Designing a nanobody against an archaeal MoaD/ThiS family protein

The target was a MoaD/ThiS family protein from Archaea: MLAKEDLSLRVKVRVFARLRELLKNREIEVEMGDGATVKDLLSILVEKYGEELREYLFLKDGSLKDHFVIYINGVSLNEAGGVHGILRNGDIVAILPPISGG

The starting nanobody, numbered sequentially along the chain, was: QVQLVESGGGLVQAEGSLRLSCLVSGDVGYIFSMGWYRQAPGKQREFVARIIGSNFIQYADSVRGRFTISKDNSKKTLYLQMGSLQPEDTAVYYCRLLSDGEYWGQGTQVTVSS

Backbone model:
């Protein structure tokens, strides 16, 4: 049986501040399979950009640090279902830095 | 405390099949990725297959269509079903887990004779 590799979703990720330096880009495009979540998207980014990105975004227990603001098509992550929210083709995910002074 | 133990390697004739298993033990946090890598003598370790997040699967071009990666979360086990094996697939196969850090098993030998 052939392994399933279904890349039916294309999502744009917009990054700011230090993340632009880490990704060396202000926007990247990620291809994913049906049913992919925000957490899956972030996991793809961690695989691509390594431990520095993981430590920047996540606590040691794997939870996303609370002070980042993530938007999906302009809607905050919490209102969009959190990291388990399902992504759709054409979604734009913006990862904003923490509010300064934090 | 986190340990990865591979099994299922061995000697097989060309065009044969093997199924590798990787048992994860210990208290792991969120798993960002689980995958298989391999290293043939005199070569650099190379990516074979991985599952990122819950269901995003990637394969190296050299194994696409022949190998199938899967996992069983209840058994904390990652699998690699290898079919149509060729001598070029001969290598030590390593399990990799990316969670609160990067973890590797000690590897299992796969030898494909012609």
């Amino acid at each position: 049986m052939l392994a399933k590799e279904d890349l039916s979703l294309r999502v744009k990720v917009r990054v700011f501040a230090r993340l632009r330096e880490l990704l060396k880009n202000r926007e990247i495009e990620v291809e994913m399979g049906d049913g992919a979540t925000v957490k899956d998207l972030l996991s793809i980014l961690v695989e691509k950009y390594g431990e520095e990105l993981r430590e920047y975004l996540f606590l040691k227990d794997g939870s996303l640090k609370d002070h980042f603001v993530i938007y999906i098509n302009g809607v905050s992550l919490n209102e969009a279902g959190g990291v388990h929210g399902i992504l759709r083709n054409g979604d734009i995910v913006a990862i904003l830095p923490p509010i300064s002074g934090g | 405390q986190v340990q990865l133990v591979e099994s299922g390697g061995g000697l097989v004739q060309a065009e044969g099949s093997l199924r590798l298993s990787c048992l994860v033990s210990g208290d792991v946090g969120y798993i960002f990725s689980m995958g298989w890598y391999r290293q043939a003598p005199g070569k650099q370790r190379e990516f074979v297959a991985r599952i990122i997040g819950s269901n995003f699967i990637q394969y190296a071009d050299s194994v696409r269509g022949r190998f199938t990666i899967s996992k069983d979360n209840s058994k904390k086990t990652l699998y690699l079903q290898m079919g149509s094996l060729q001598p070029e697939d001969t290598a030590v196969y390593y399990c990799r887990l990316l969670s609160d850090g990067e973890y590797w098993g000690q590897g299992t030998q796969v030898t494909v004779s012609s």

Every structure and outcome here was computed by a predictive model, and no binding was measured.

We begin with F to R at position 56. Introduce that substitution, and what you got was a steep decline in predicted binding. The binder's F56, in CDR2, had rested against the target's L7, M32 and I44, and with arginine the model could no longer place the binder reliably. A charged group was probably a poor match for that greasy patch.

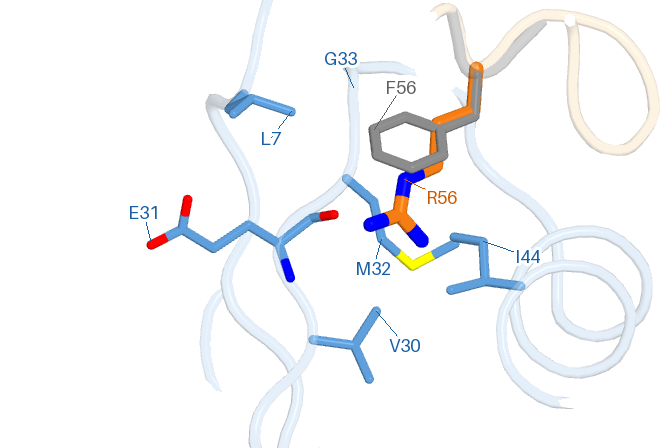
F to R at position 56, overlaid on the earlier pose near the target's L7, M32 and I44, with the old side chain gray, the new one orange and target residues blue. In every panel, a dashed line is a polar contact in that particular model; the text goes by what most predictions agree on, which may be fewer bonds.

Round two combined Y to N at position 30, N to H at 55 and R to K at 96. In the modelled complex, this variant bound far less favorably than the baseline, our best design so far. Y30 had leaned on the target's K39 and G62, N55 had grazed its D40, and R96 had formed a salt bridge with its E47. No dependable pose remained, and we could not single out a cause.

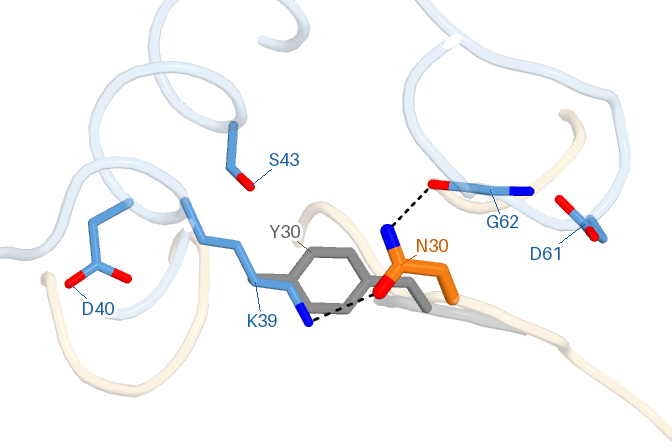
Y to N at position 30, with the target's K39, D61 and G62.

Computationally, the binder carrying Y to G at position 30 alone bound better than the baseline. This CDR1 position gave up its packing against the target's K39 and G62 and gained a hydrogen bond to the target's D61, backbone to backbone. Glycine's flexibility may have let the loop reach that partner. This became the baseline.

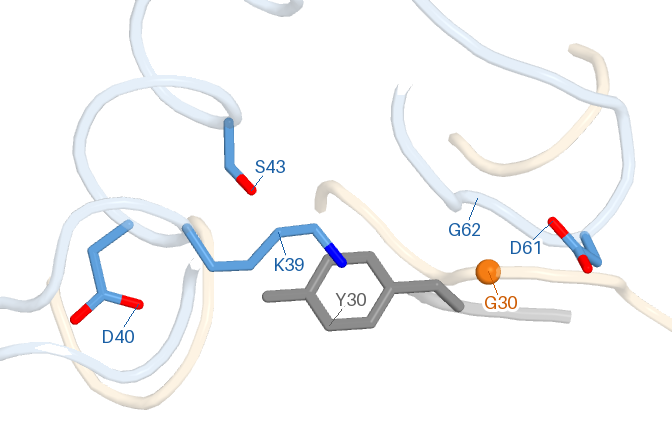
Y to G at position 30, with the target's K39, D61 and G62.

With G to T at position 53 in place, predicted binding was much weaker than for the baseline. The CDR2 glycine had only brushed the target's helical residues D40 and S43, yet threonine left the pose uncertain. There may have been no room for a side chain.

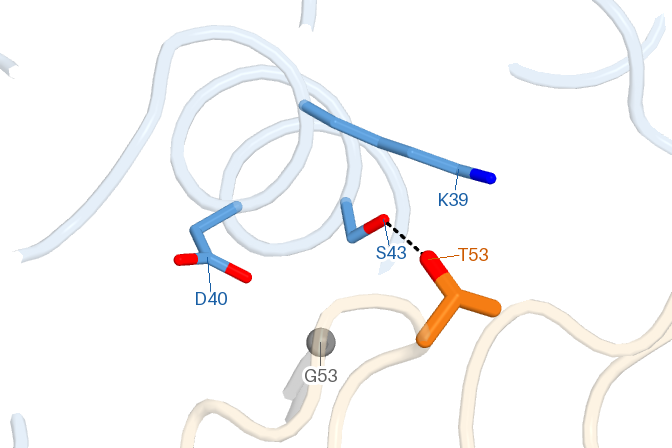
G to T at position 53, with the target's K39, D40 and S43.

In round five, the computed interface for F to T at position 56 was worse than the baseline's. Phenylalanine had covered the target's L7 and I44, whereas threonine reached only I44. The binder's N55 picked up a hydrogen bond to the backbone of the target's D34, but apparently that did not repay the lost hydrophobic contact.

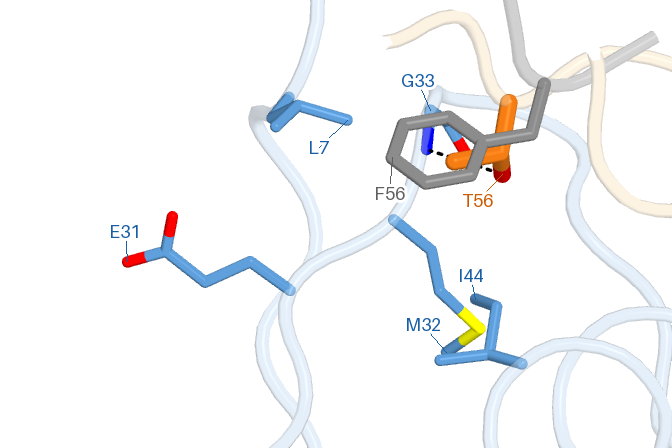
F to T at position 56, with the target's L7, M32 and I44.

For predicted binding, G to D at position 101 was highly detrimental. This CDR3 glycine had made only glancing contact with the target's R54. You might expect aspartate to pair with that arginine, but the model found no convincing arrangement. The contacts did not explain why, although the loop may have needed glycine's backbone freedom.

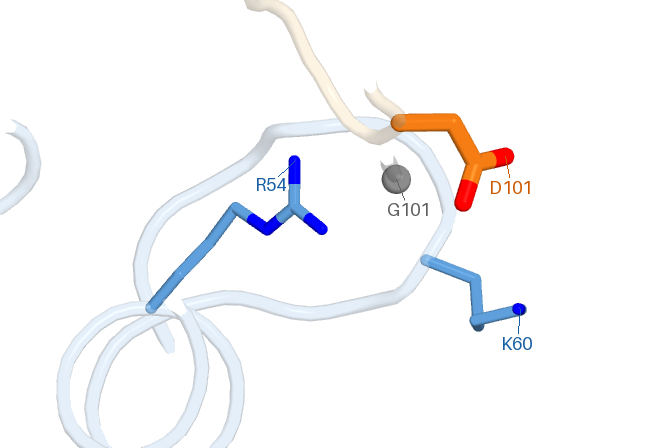
G to D at position 101, with the target's R54 and K60.

Introduce G to W at position 30, F to W at 32 and F to T at 56 together, and what you got was an improvement in predicted binding. W30 traded the backbone hydrogen bond for packing against the target's K39, D61, G62 and V83. W32, also in CDR1, kept phenylalanine's contacts with the target's S43, V46, R54 and F58 and added L42. T56 left the target's L7 and I44 to hydrogen-bond with its D40, while the binder's N55 bonded to D40 and the backbone of G35.

Notice that threonine had been unfavorable on its own, when it made different contacts. The larger rings plausibly buried more surface while CDR2 settled into a polar network, but the credit belonged to the set. All three were carried forward.

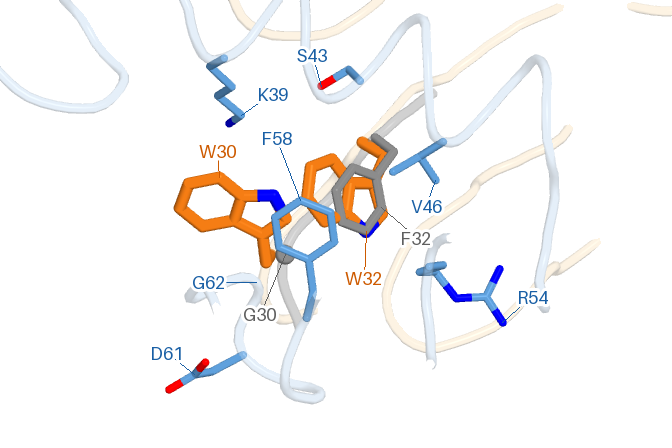
G to W at position 30 and F to W at 32, with the target's K39, V46, R54, F58 and D61.

Round eight tried G to A at position 53. The modelled variant bound far less favorably than the baseline. Glycine had lain lightly against the target's K39, D40 and S43, and adding just a methyl group left no trustworthy pose. As with threonine, crowding or a strained turn was the likely reason.

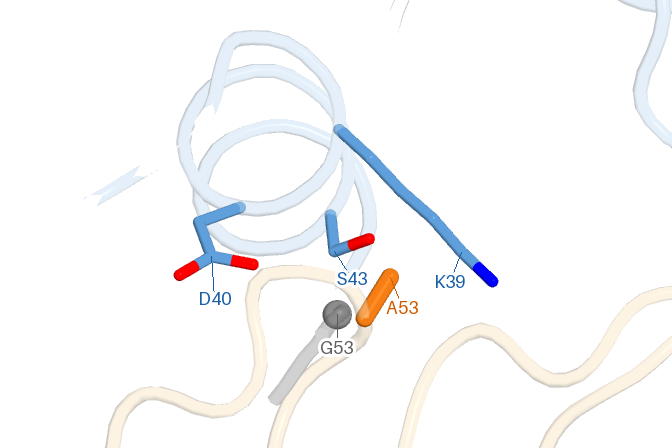
G to A at position 53, overlaid on the earlier pose beside the target's K39, D40 and S43.

Computationally, the binder carrying S to R at position 33, N to R at 55 and I to K at 57 compared very unfavorably with the baseline. S33 had hydrogen-bonded to the target's E47, N55 to its G35 and D40, and I57 had skimmed its E5. Positive charges near those acids might sound attractive, but the binder's placement became unreliable. Perhaps long side chains could not fit where short ones had bonded, though none was tested separately.

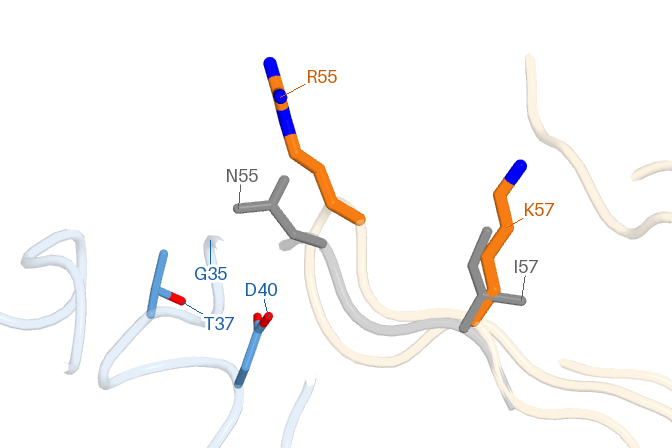
N to R at position 55 and I to K at 57, overlaid on the earlier pose near the target's G35, T37 and D40.

With I to L at position 31 in place, binding was predicted to be much weaker than for the baseline. Isoleucine had hardly met the target's K39, and leucine actually gained a backbone hydrogen bond to it. Over in CDR2, however, T56 lost its hydrogen bonds to the target's D40, and N55 lost its bond to G35. A subtle change of shape in CDR1 seems to have disturbed the neighboring loop.

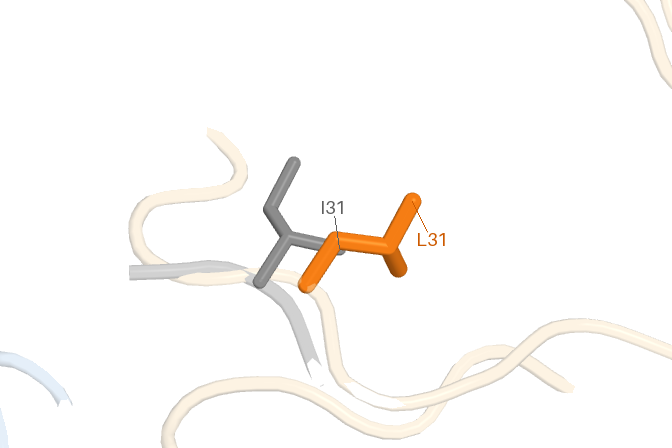
I to L at position 31, with no target residue close enough to be drawn.

In round eleven, the predicted interface for G to S at position 53 was far worse than the baseline's. Glycine's light contact with the target's K39, D40 and S43 again gave way to an unresolved pose. Threonine, alanine and serine had all fared alike, suggesting that the problem was having any side chain there.

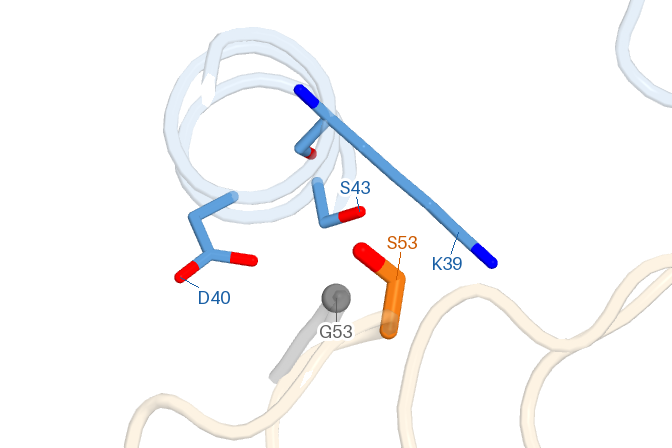
G to S at position 53, overlaid on the earlier pose beside the target's K39, D40 and S43.

For modelled binding, the combination of I to F at position 52, S to N at 54 and S to T at 99 was severely detrimental. I52 had nestled against the target's S43 and I44, the backbone of S54 had bonded to its D40, and S99 had just reached its R54. The model could not dock this variant with confidence. Each replacement was bulkier, so crowding was plausible, but we could not say where.

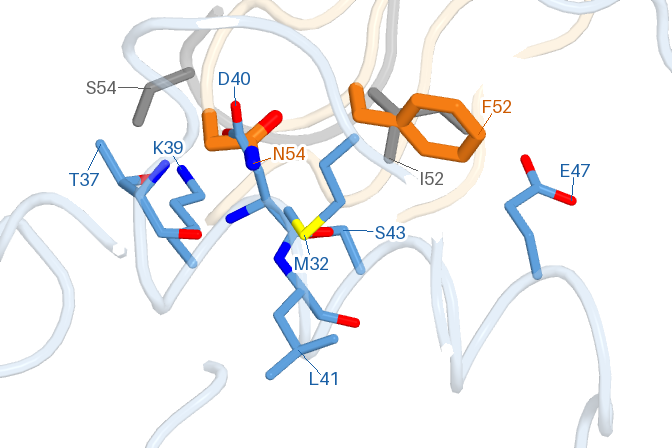
I to F at position 52 and S to N at 54, overlaid on the earlier pose near the target's D40, S43 and E47.

Introduce L to A at position 98, and what you got was a sharp drop in predicted binding. This CDR3 leucine had pressed against the target's E47, and alanine kept no consistent contact. The binder shifted, making some new contacts, but W30 left the target's D61, and N55 lost its bonds to G35 and D40. Leucine's bulk probably helped seat the whole binder.

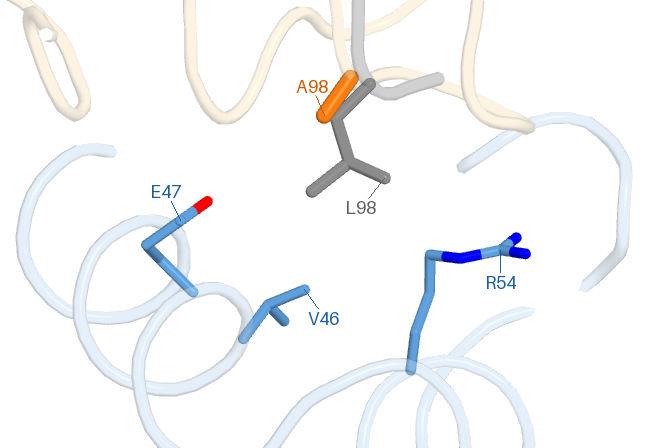
L to A at position 98, with the target's V46, E47 and R54.

Round fourteen combined W to F at position 32, T to F at 56 and D to S at 100. In the modelled complex, this variant bound about as favorably as the baseline. F32 lost touch with the target's L42, F56 exchanged hydrogen bonds to D40 for packing on I44, and position 100 swapped contact with the target's K60 for a backbone bond to its R54. The pose moved, and gains and losses seemingly cancelled. We kept the baseline.

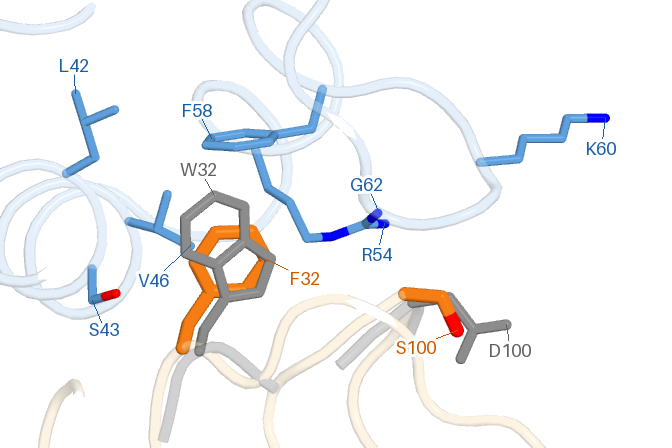
W to F at position 32 and D to S at 100, with the target's L42, R54, F58 and K60.

Computationally, the binder carrying S to E at position 54 compared favorably with the baseline. Serine had offered only a backbone hydrogen bond to the target's D40. Glutamate kept it, added hydrogen bonds to the target's T37 and H84, and lay against K39 and H84. Its longer reach apparently outweighed the cost of bringing a negative charge near D40. The substitution was carried forward.

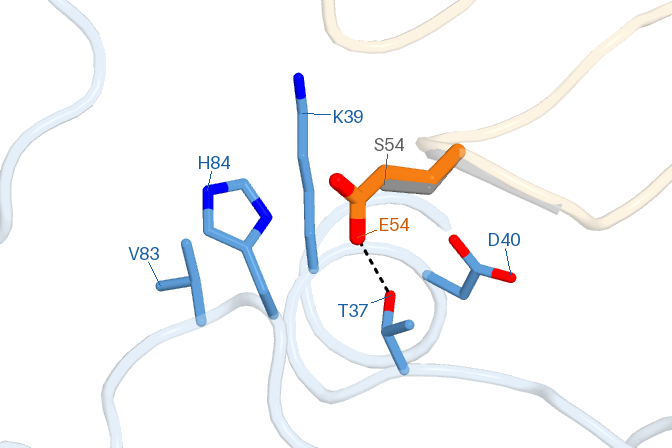
S to E at position 54, with the target's T37, K39, D40 and H84.

With Y to R at position 59 in place, predicted binding was stronger than for the baseline. Tyrosine, at the end of CDR2, had made no lasting contact. Arginine formed a salt bridge with the target's D6, and its backbone bonded to A3 and D6. The binder's F47 and Q58 now met the target's L2, and the binder's D61 made a backbone bond with its M1. The charge pair probably helped recruit the target's N-terminal segment, and this became the baseline.

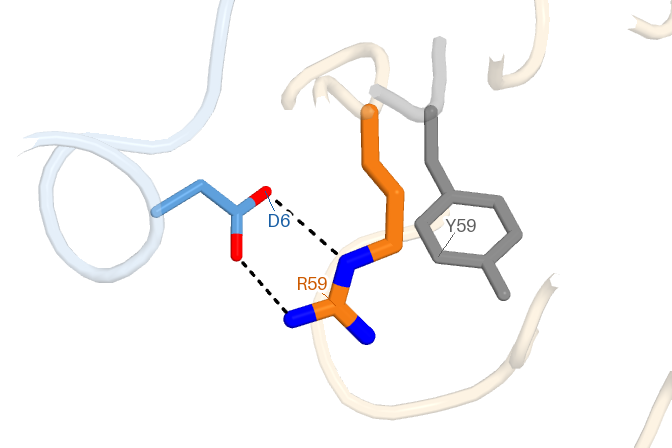
Y to R at position 59, with the target's D6.

In round seventeen, the computed interface for W to Y at position 32 was worse than the baseline's. Tyrosine still touched the target's S43, V46, R54 and F58, but lost L42 and a backbone hydrogen bond to S43. Contacts from the binder's W30, I31 and E54 thinned as well. The smaller, more polar ring presumably filled the site less well.

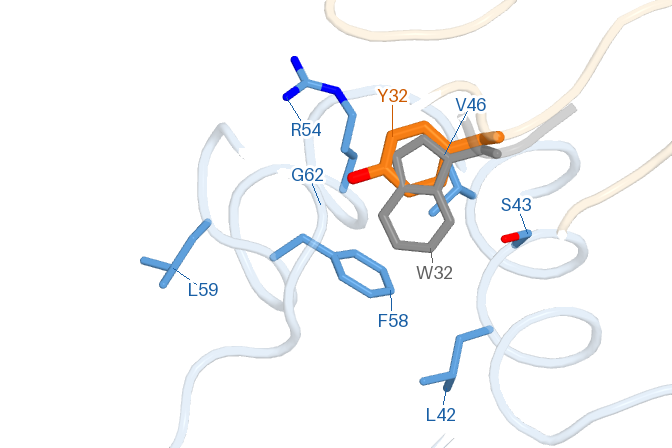
W to Y at position 32, with the target's L42, S43, V46, R54 and F58.

The best design overall came from round sixteen and carried W30, W32, E54, T56 and R59. It had a confidently modelled interface and was predicted to bind far better than the starting nanobody.

Its sequence was: QVQLVESGGGLVQAEGSLRLSCLVSGDVGWIWSMGWYRQAPGKQREFVARIIGENTIQRADSVRGRFTISKDNSKKTLYLQMGSLQPEDTAVYYCRLLSDGEYWGQGTQVTVSS

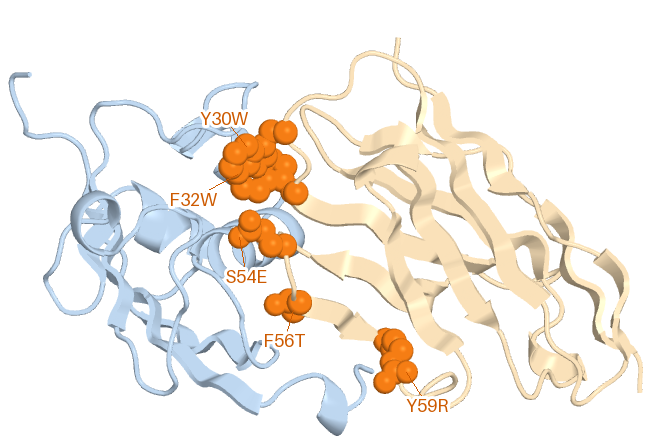
The final complex, with the target pale blue, the binder pale orange and side chains that differ from the start as orange spheres.

So what did this target want? The predictions favored large aromatic side chains in CDR1, with W32 against the target's L42, V46, R54 and F58, and W30 over its K39, D61 and G62. Around the target's E47, the best design kept a small hydrogen-bonding S33, salt bridges from R50 and R96, and the hydrophobic bulk of L98. In CDR2, the predictions favored keeping I52 against the target's I44, glutamate at 54 reaching T37 and H84, and compact polar residues at 55 and 56 bonding to D40, with threonine favored only alongside the tryptophans. Arginine at 59 paired with the target's D6, joined by the framework's R64 at its E5.

The predictions argued against even small side chains at binder position 53, and against arginine at 56, aspartate at 101, leucine at 31, alanine at 98 and tyrosine at 32. They favored added charge where it reached a partner, and leaving alone the glycines that sat close to the target, at 53 and 101.